# Side-chain swaps in a minibinder against an Enhygromyxa salina IPT/TIG domain-containing protein

Target, possibly a single domain of the protein: MLLAVSSCGPPELEVVGGSVPRSGGVELKLLGDFGGHGAVIVLIDGVPAHGAVVESPHLLRVRVPPLPRAGTVDVELSFADGARMELNEALVVRAPDVDVSP

Starting binder, 91 residues: SSEEKRELFREIDEILEKYRKVSGNPRQLRTAMRAALYHWREFQEAEERGEESPYSEEDMRQLLEAIRQFYEANKRRKRERERERERERER

Predicted complex (target, then binder):
């Protein structure tokens, strides 16, 4: 019986770093238990991300797309096998610039 | 390359047409369809602007594979439900 995978306890579902620019174009890493569910689609504030891949059973990498608003947003994972995972208010989206008032 | 990316999105477009015809989709299928349509639109807009798509070829292959897996999983679940109904109607 291979117990090493199940005996470590479930990894905590979390966003590494926690802050991204609203313009996106950066990589986001998620820690958790992602193995065995098939392909993944990631939504960030309802916007589908690109390049989402389960890199290892406990690490998911994704590219942040351009996002519609700044603030604290949710991240949703949907897997082909039907599994879903949500990280509520888990990602801080930074405003793109500061000089809107000339 | 741009030509390989264009072929990948052509395959995505074929799957999207199949999704558009399915009513009563479960949430997972609607999520996959939303993702596919979003990325398809972004690709088309980049072409209209004369720009290269910002997605790598590998990112696009992973997207296509994910959409295919979501679609095929839904087809399996629908076939299983239909087989169950046929058994119930027959004795």
């Amino acid at each position: 019986m291979l117990l090493a995978v199940s005996s470590c306890g479930p990894p905590e579902l979390e966003v590494v770093g926690g802050s991204v620019p609203r313009s996106g174009g950066v990589e986001l890493k998620l820690l958790g238990d992602f193995g065995g569910h098939g392909a993944v689609i990631v939504l960030i504030d309802g916007v589908p991300a690109h390049g989402a891949v389960v890199e290892s059973p406990h690490l998911l990498r994704v590219r942040v797309p351009p996002l519609p608003r700044a603030g604290t947003v949710d991240v949703e994972l949907s897997f082909a096998d039907g599994a879903r995972m949500e990280l509520n208010e888990a990602l801080v989206v930074r405003a793109p610039d500061v000089d809107v008032s000339p | 390359s741009s030509e390989e990316k264009r072929e990948l999105f052509r395959e995505i477009d074929e799957i999207l047409e199949k999704y558009r015809k399915v009513s009563g989709n479960p949430r997972q299928l609607r999520t996959a369809m939303r993702a596919a349509l979003y990325h398809w639109r972004e690709f088309q807009e980049a072409e209209e602007r004369g720009e290269e798509s910002p997605y790598s070829e590998e990112d696009m292959r992973q997207l296509l594979e994910a959409i295919r897996q979501f679609y095929e999983a839904n087809k399996r679940r629908k076939r299983e439900r239909e087989r169950e109904r046929e058994r119930e109607r027959e004795r």

The site combined a nonpolar patch, including target I41, L43 and F79 on strands and V47 and P48 on a loop, with polar neighbours such as H50, E76, S78, D81 and R84. The starting binder faced it mainly with helices 2 and 3.

All structures and outcomes here came from computed predictions of the interface, and none was measured. In each round, a script applied one or more swaps to the incumbent, the best design so far.

## Round 1: position 32

Swapping A to R at position 32 was a large predicted regression from the starting design. Binder A32, on helix 2, had only grazed target I41, and the variant could not be placed reliably on the target. A long, charged arginine probably found no room beside that nonpolar residue.

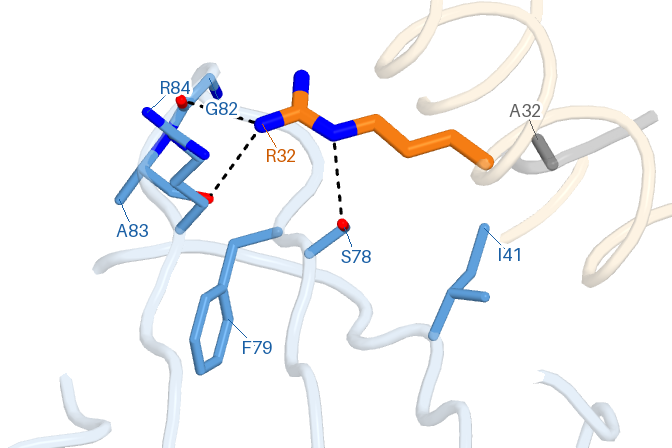
A to R at position 32 (old side chain gray, new orange), with target residues including I41, S78 and F79 in blue. Only one of the repeated predictions is pictured each time, with dashes for its possible hydrogen bonds; the text follows the consensus of the predictions, so the two can differ.

## Round 2: positions 35 and 38

With A to L at position 35 and Y to M at position 38, the modelled complex weakened sharply. On helix 2, binder A35 had rested against target I41 and P48, and binder Y38 against target V47 and P48. No dependable binding geometry emerged. Crowding by leucine, loss of the aromatic ring, or both could have been responsible.

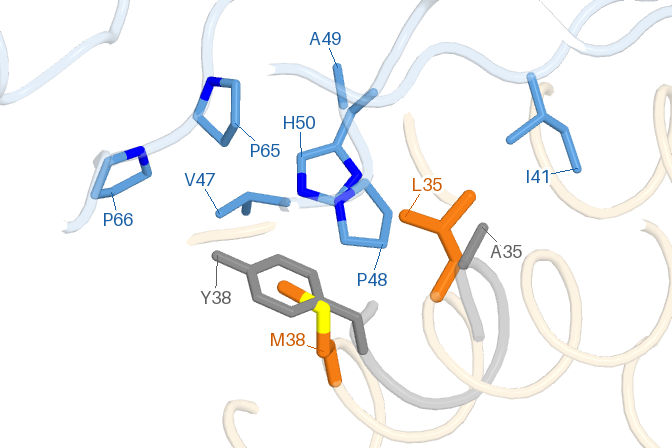
A to L at position 35 and Y to M at position 38, with target I41, V47 and P48.

## Round 3: position 70

The binder with F to Y at position 70 was predicted to grip the target far less tightly. Binder F70, on helix 3, had nestled against target I41, F79 and A80, whereas the variant's placement was uncertain. Tyrosine adds only a hydroxyl, which suggested that this nonpolar spot lacked either the space or a hydrogen-bond partner for it.

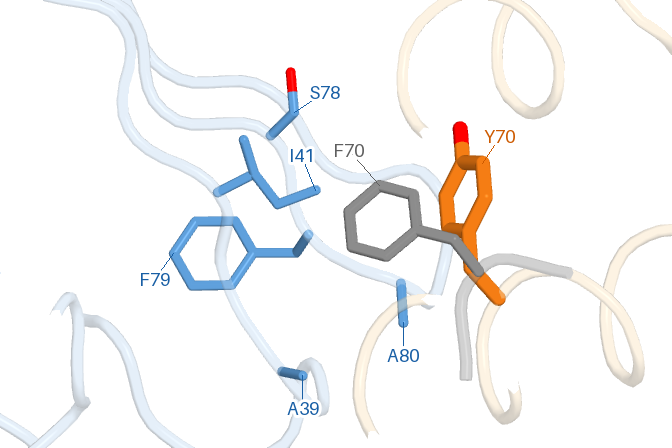
F to Y at position 70, overlaid on the earlier design's pose, with target I41, F79 and A80.

## Round 4: positions 32, 62 and 69

Swapping A to S at position 32, Q to L at position 62 and Q to R at position 69 gave a large computed setback. Binder A32 had brushed target I41. On helix 3, binder Q62 had touched target V53, and binder Q69 had hydrogen-bonded to the backbone of target A39. The variant had no trustworthy pose, and the damage could not be assigned to any single swap.

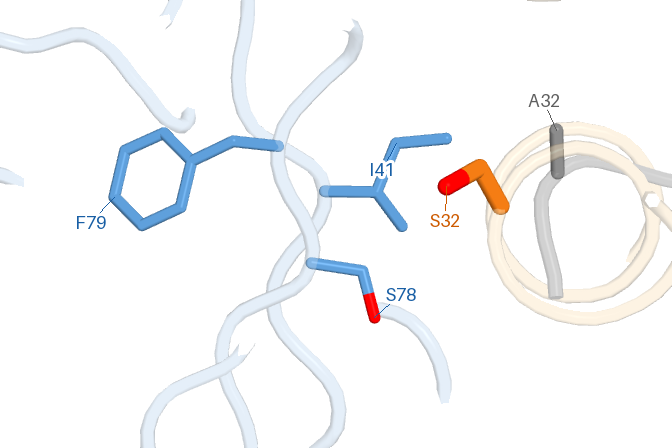
A to S at position 32, overlaid on the earlier design's pose, with target I41, S78 and F79.

## Round 5: position 66

Owing to A to E at position 66, the predicted complex became much weaker. Binder A66, on helix 3, had lightly touched target A39, V40 and I41, and the variant found no convincing fit. Burying a larger, charged group against that nonpolar stretch was probably costly. The starting design remained the incumbent.

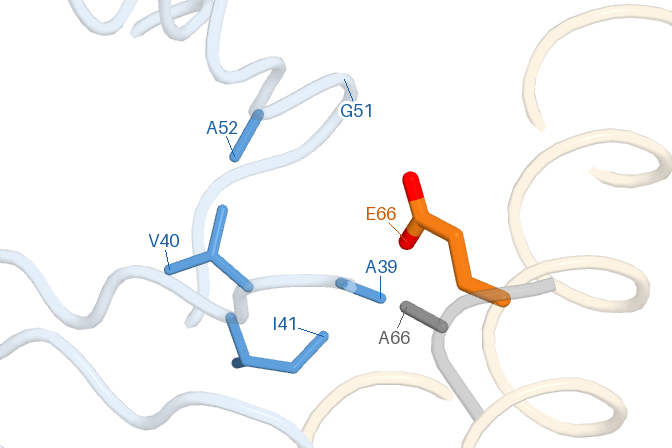
A to E at position 66, with target A39, V40 and I41.

## Round 6: positions 53 and 90

Swapping S to M at position 53 and E to G at position 90 was a predicted improvement, and both were carried forward. Neither loop position held a lasting contact with the target, before or after. Elsewhere, binder E42 gained a hydrogen bond to target H50, but the contacts did not reveal how the swaps helped.

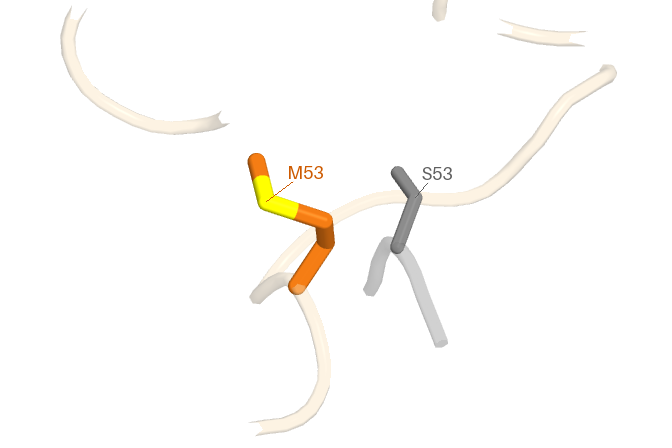
S to M at position 53, with no target residue near enough to draw.

## Round 7: position 77

The binder with R to Y at position 77 was expected to hold the target far less tightly than the new incumbent. Binder R77, on helix 3, had hydrogen-bonded to the backbone of target D81, while tyrosine made no consistent contact. A rigid ring may have suited this polar edge poorly, though the lost bond need not have caused so large a drop.

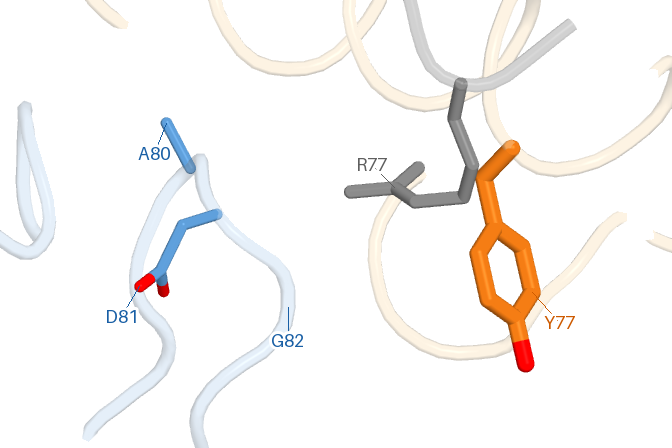
R to Y at position 77, with target A80, D81 and G82.

## Round 8: position 39

Owing to H to W at position 39, the modelled complex strengthened greatly, and this variant became the incumbent. Binder H39, on helix 2, had lain against target P48 and H50. Tryptophan instead covered target A49 and H50 and hydrogen-bonded to the A49 backbone, so its broad ring and NH donor plausibly suited this loop.

Elsewhere, binder Q28 gained hydrogen bonds to the backbone of target F79 and A80, and binder E42 settled against target H50. Binder A35 parted from target I41, and binder D59 from target G51.

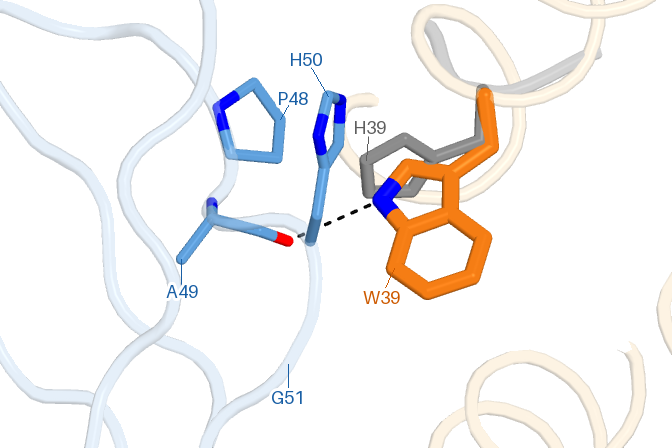
H to W at position 39, with target P48, A49 and H50.

## Round 9: positions 39, 69 and 73

The binder with W to M at position 39, Q to E at position 69 and A to E at position 73 was predicted to grip more tightly, and all three swaps were kept. Methionine traded tryptophan's contacts for packing against target P48. On helix 3, binder E69 retained the hydrogen bond to the target A39 backbone and also reached G38 and A80. Binder E73 leaned on target A80, which alanine had only skimmed.

Binder T31 also engaged target E76 and S78, binder P54 shifted its packing from target H50 to P66, and binder E42 let go of target H50. Wider coverage around target A80 may have helped, but no swap was tested alone.

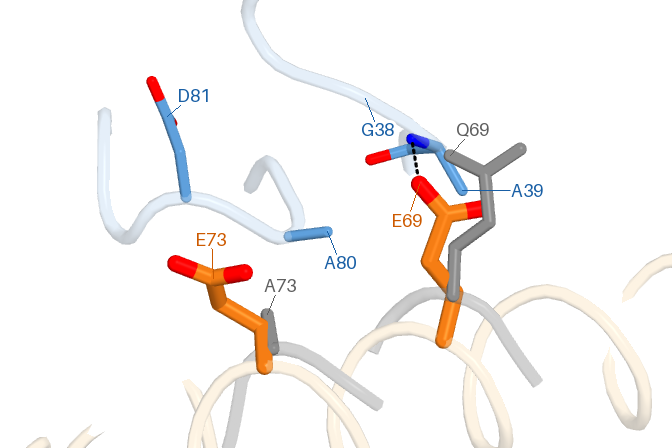
Q to E at position 69 and A to E at position 73, with target G38, A39, A80 and D81.

## Round 10: position 66

Swapping A to F at position 66 was a large predicted regression from the incumbent. Binder A66 had sat against target I41, whereas phenylalanine spread across target A39 to I41 and S78 to A80. Other contacts rearranged: binder Q28 gained packing but lost its bond to target A80, and binder M39 and P54 left target P48 and P66, respectively. As with glutamate here, bulk probably disturbed a close fit, even though the ring itself touched more of the target.

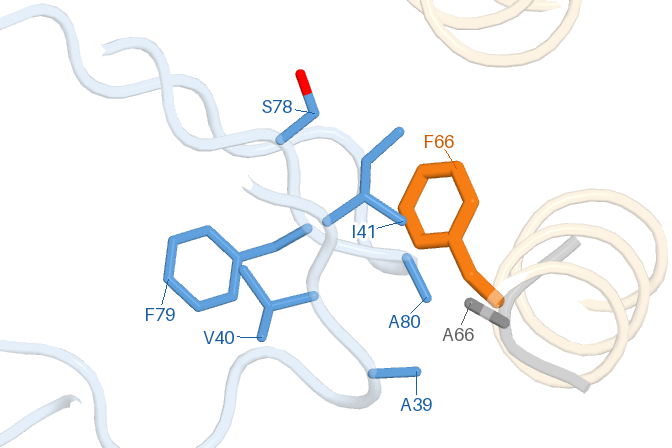
A to F at position 66, with target A39 to I41 and S78 to A80.

## Round 11: positions 19 and 88

With Y to L at position 19 and E to G at position 88, the computed complex stayed about as strong, and the incumbent was retained. These binder positions, on helices 1 and 3 respectively, had no persistent target contact in either form, consistent with the neutral result.

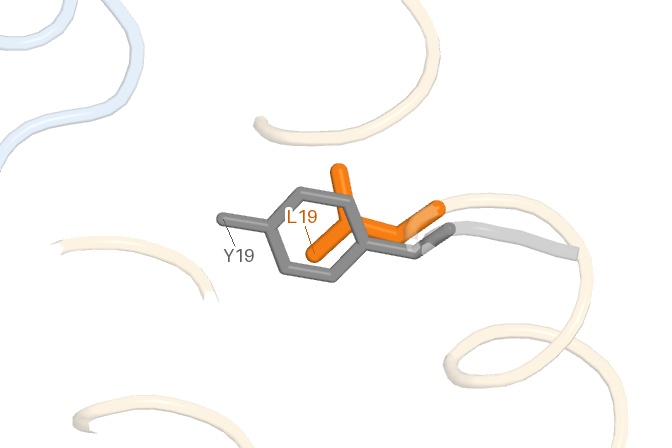
Y to L at position 19, with no target residue near enough to draw.

## Round 12: position 27

The binder with R to Q at position 27 was predicted to grip about as tightly, and the swap was not kept. Binder R27, on helix 2, had lain against target R84 despite their shared positive charge. Glutamine preserved the contact without the charge, suggesting that repulsion had cost little.

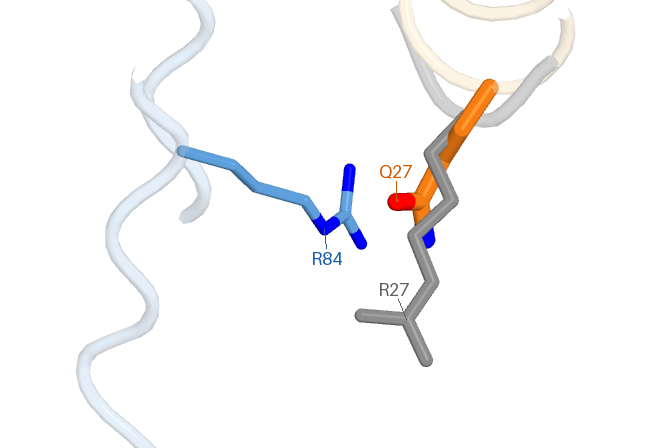
R to Q at position 27, with target R84.

## Round 13: position 27

Swapping R to P at position 27 brought essentially no predicted change, so the incumbent stood. Proline still touched target R84. Binder Q28 moved its hydrogen bonding from the backbone of target F79 and A80 to that of G82, and binder R34 gained a salt bridge with target E76. Proline was perhaps tolerated because the position lay near the start of its helix.

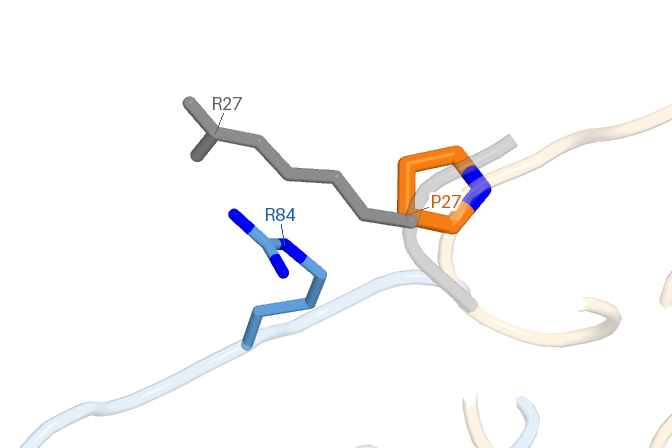
R to P at position 27, with target R84.

## Round 14: position 38

After Y to W at position 38, the modelled complex held about as well as before, and tyrosine stayed. Both binder side chains rested on target V47 and P48, so either aromatic ring apparently supplied the flat surface that packs well against proline.

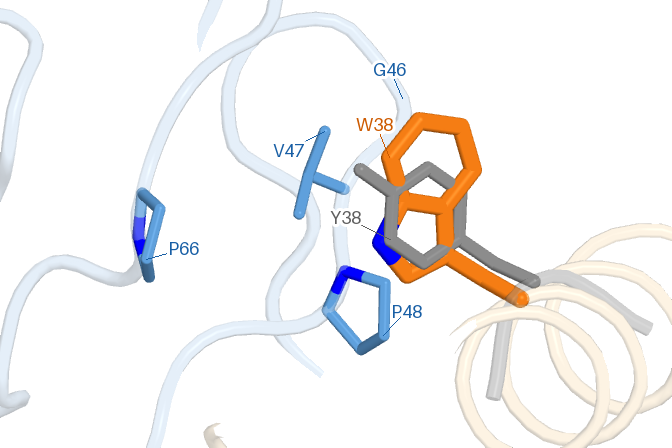
Y to W at position 38, with target V47 and P48.

## Round 15: positions 25, 34 and 39

The binder with N to Q at position 25, R to Y at position 34 and M to F at position 39 had a far weaker predicted grip. Binder loop position 25 lost a faint contact with target G82. On helix 2, where R34 had only grazed the target, tyrosine met target L43 and P48 and hydrogen-bonded to the G46 backbone. Binder residue 39 moved from target P48 to H50.

Despite some gains elsewhere, binder Q28 lost its bonds to target F79 and A80, and binder T31 left target I41. Those losses may have outweighed the new contacts, but no single swap could be blamed.

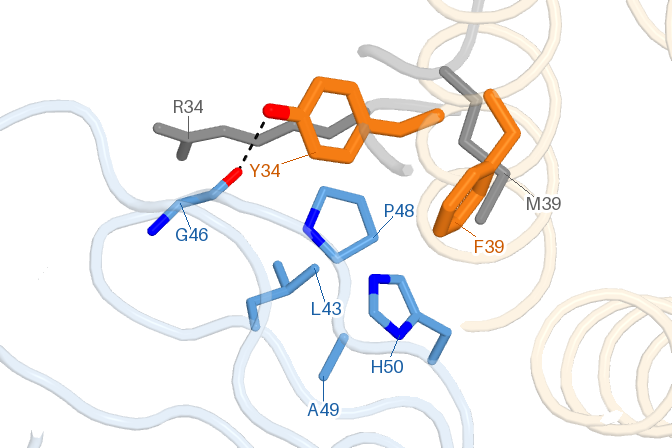
R to Y at position 34 and M to F at position 39, with target L43, G46, P48 and H50.

## Round 16: position 77

Swapping R to Q at position 77 left predicted binding about level with the incumbent, which stayed. Glutamine gave up the hydrogen bond to the target D81 backbone and scarcely reached that residue. The bond thus seemed dispensable in this design, so tyrosine's earlier penalty may have had more to do with its ring.

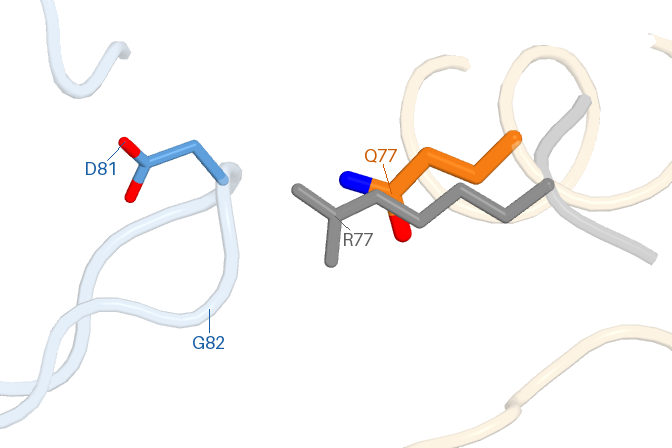
R to Q at position 77, with target D81 and G82.

## Round 17: positions 31 and 34

Owing to T to N at position 31 and R to N at position 34, the modelled complex weakened. Binder T31, on helix 2, had fitted against target I41, L43 and S78 while hydrogen-bonding to E76. Asparagine bonded to target E76 and S78 but kept only the L43 packing. Binder N34 just brushed target P48, and binder M39 slid from target P48 to H50. Losing threonine's methyl group beside target I41 was a plausible cause, though the swaps were not separated.

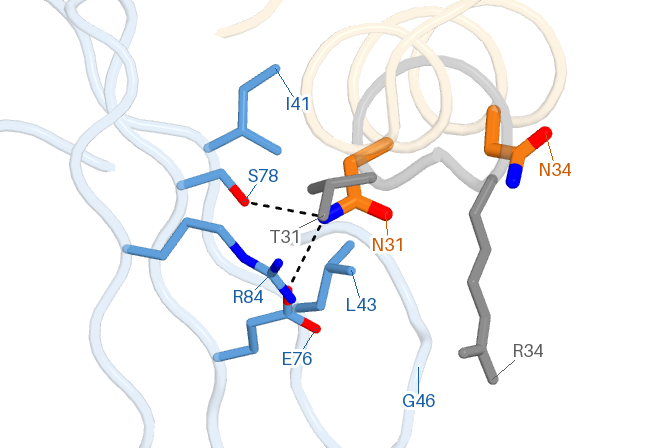
T to N at position 31 and R to N at position 34, with target I41, L43, E76 and S78.

## Round 18: position 38

The binder with Y to L at position 38 was predicted to grip less tightly. Leucine reached target P48 but no longer V47. Binder M39 also lost its packing against target P48, and binder T31 and Y55 lost hydrogen bonds to target E76 and the P48 backbone, respectively. Since tryptophan had been tolerated, this pointed to a need for a broad aromatic side chain.

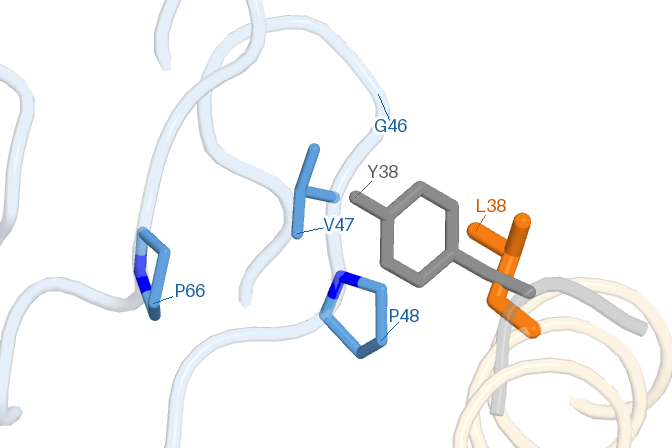
Y to L at position 38, with target V47 and P48.

## Round 19: positions 28, 30 and 59

Swapping Q to Y at position 28, R to M at position 30 and D to L at position 59 was a large computed regression. On helix 2, binder Q28 had hydrogen-bonded to the backbone of target F79 and A80, while binder R30 had no stable contact. Binder D59, on helix 3, had touched target H50. Losing glutamine's bonds may have mattered, but the variant could not be positioned reliably and the cause stayed unresolved.

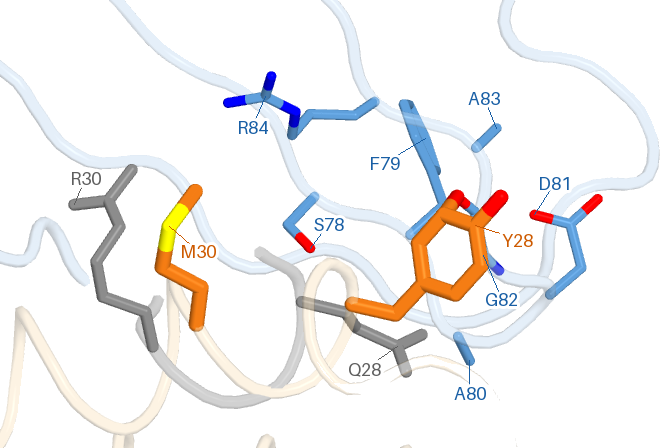
Q to Y at position 28 and R to M at position 30, with target S78 to R84.

## The final design

The best design came from round 9: SSEEKRELFREIDEILEKYRKVSGNPRQLRTAMRAALYMWREFQEAEERGEEMPYSEEDMRQLLEAIREFYEENKRRKRERERERERERGR

It carried H to M at position 39 (by way of W), S to M at position 53, Q to E at position 69, A to E at position 73 and E to G at position 90. Its interface was confidently modelled, and its predicted binding was far better than the starting design's.

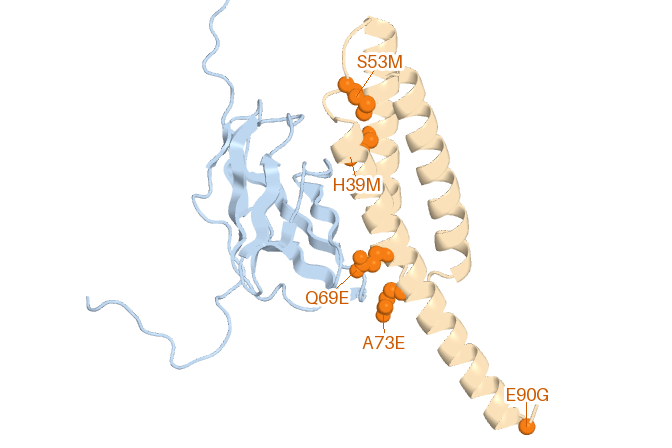
The final complex, with the target pale blue, the binder pale orange and side chains that differ from the start as orange spheres.

## What this target wants from a binder

The predictions favored a snug nonpolar core around target I41, with alanine at binder positions 32 and 66 and phenylalanine at 70. Over target V47 and P48, they favored tyrosine or tryptophan at binder position 38. At position 39, tryptophan was a large gain by itself, while methionine served in the best combination.

Around that core, the favored design used polar side chains: binder Q28 and E69 bonded to the target backbone, binder T31 paired packing with a bond to target E76, and binder E73 rested on target A80. Support for these, and for a small residue at binder position 35, came only from contacts and combined swaps. Binder position 27 tolerated glutamine or proline, and 77 tolerated glutamine.

The predictions disfavored bulky or charged residues at binder positions 32 and 66, an added hydroxyl at 70, leucine at 38 and tyrosine at 77. They favored preserving the fit of both helices over adding contacts at one residue.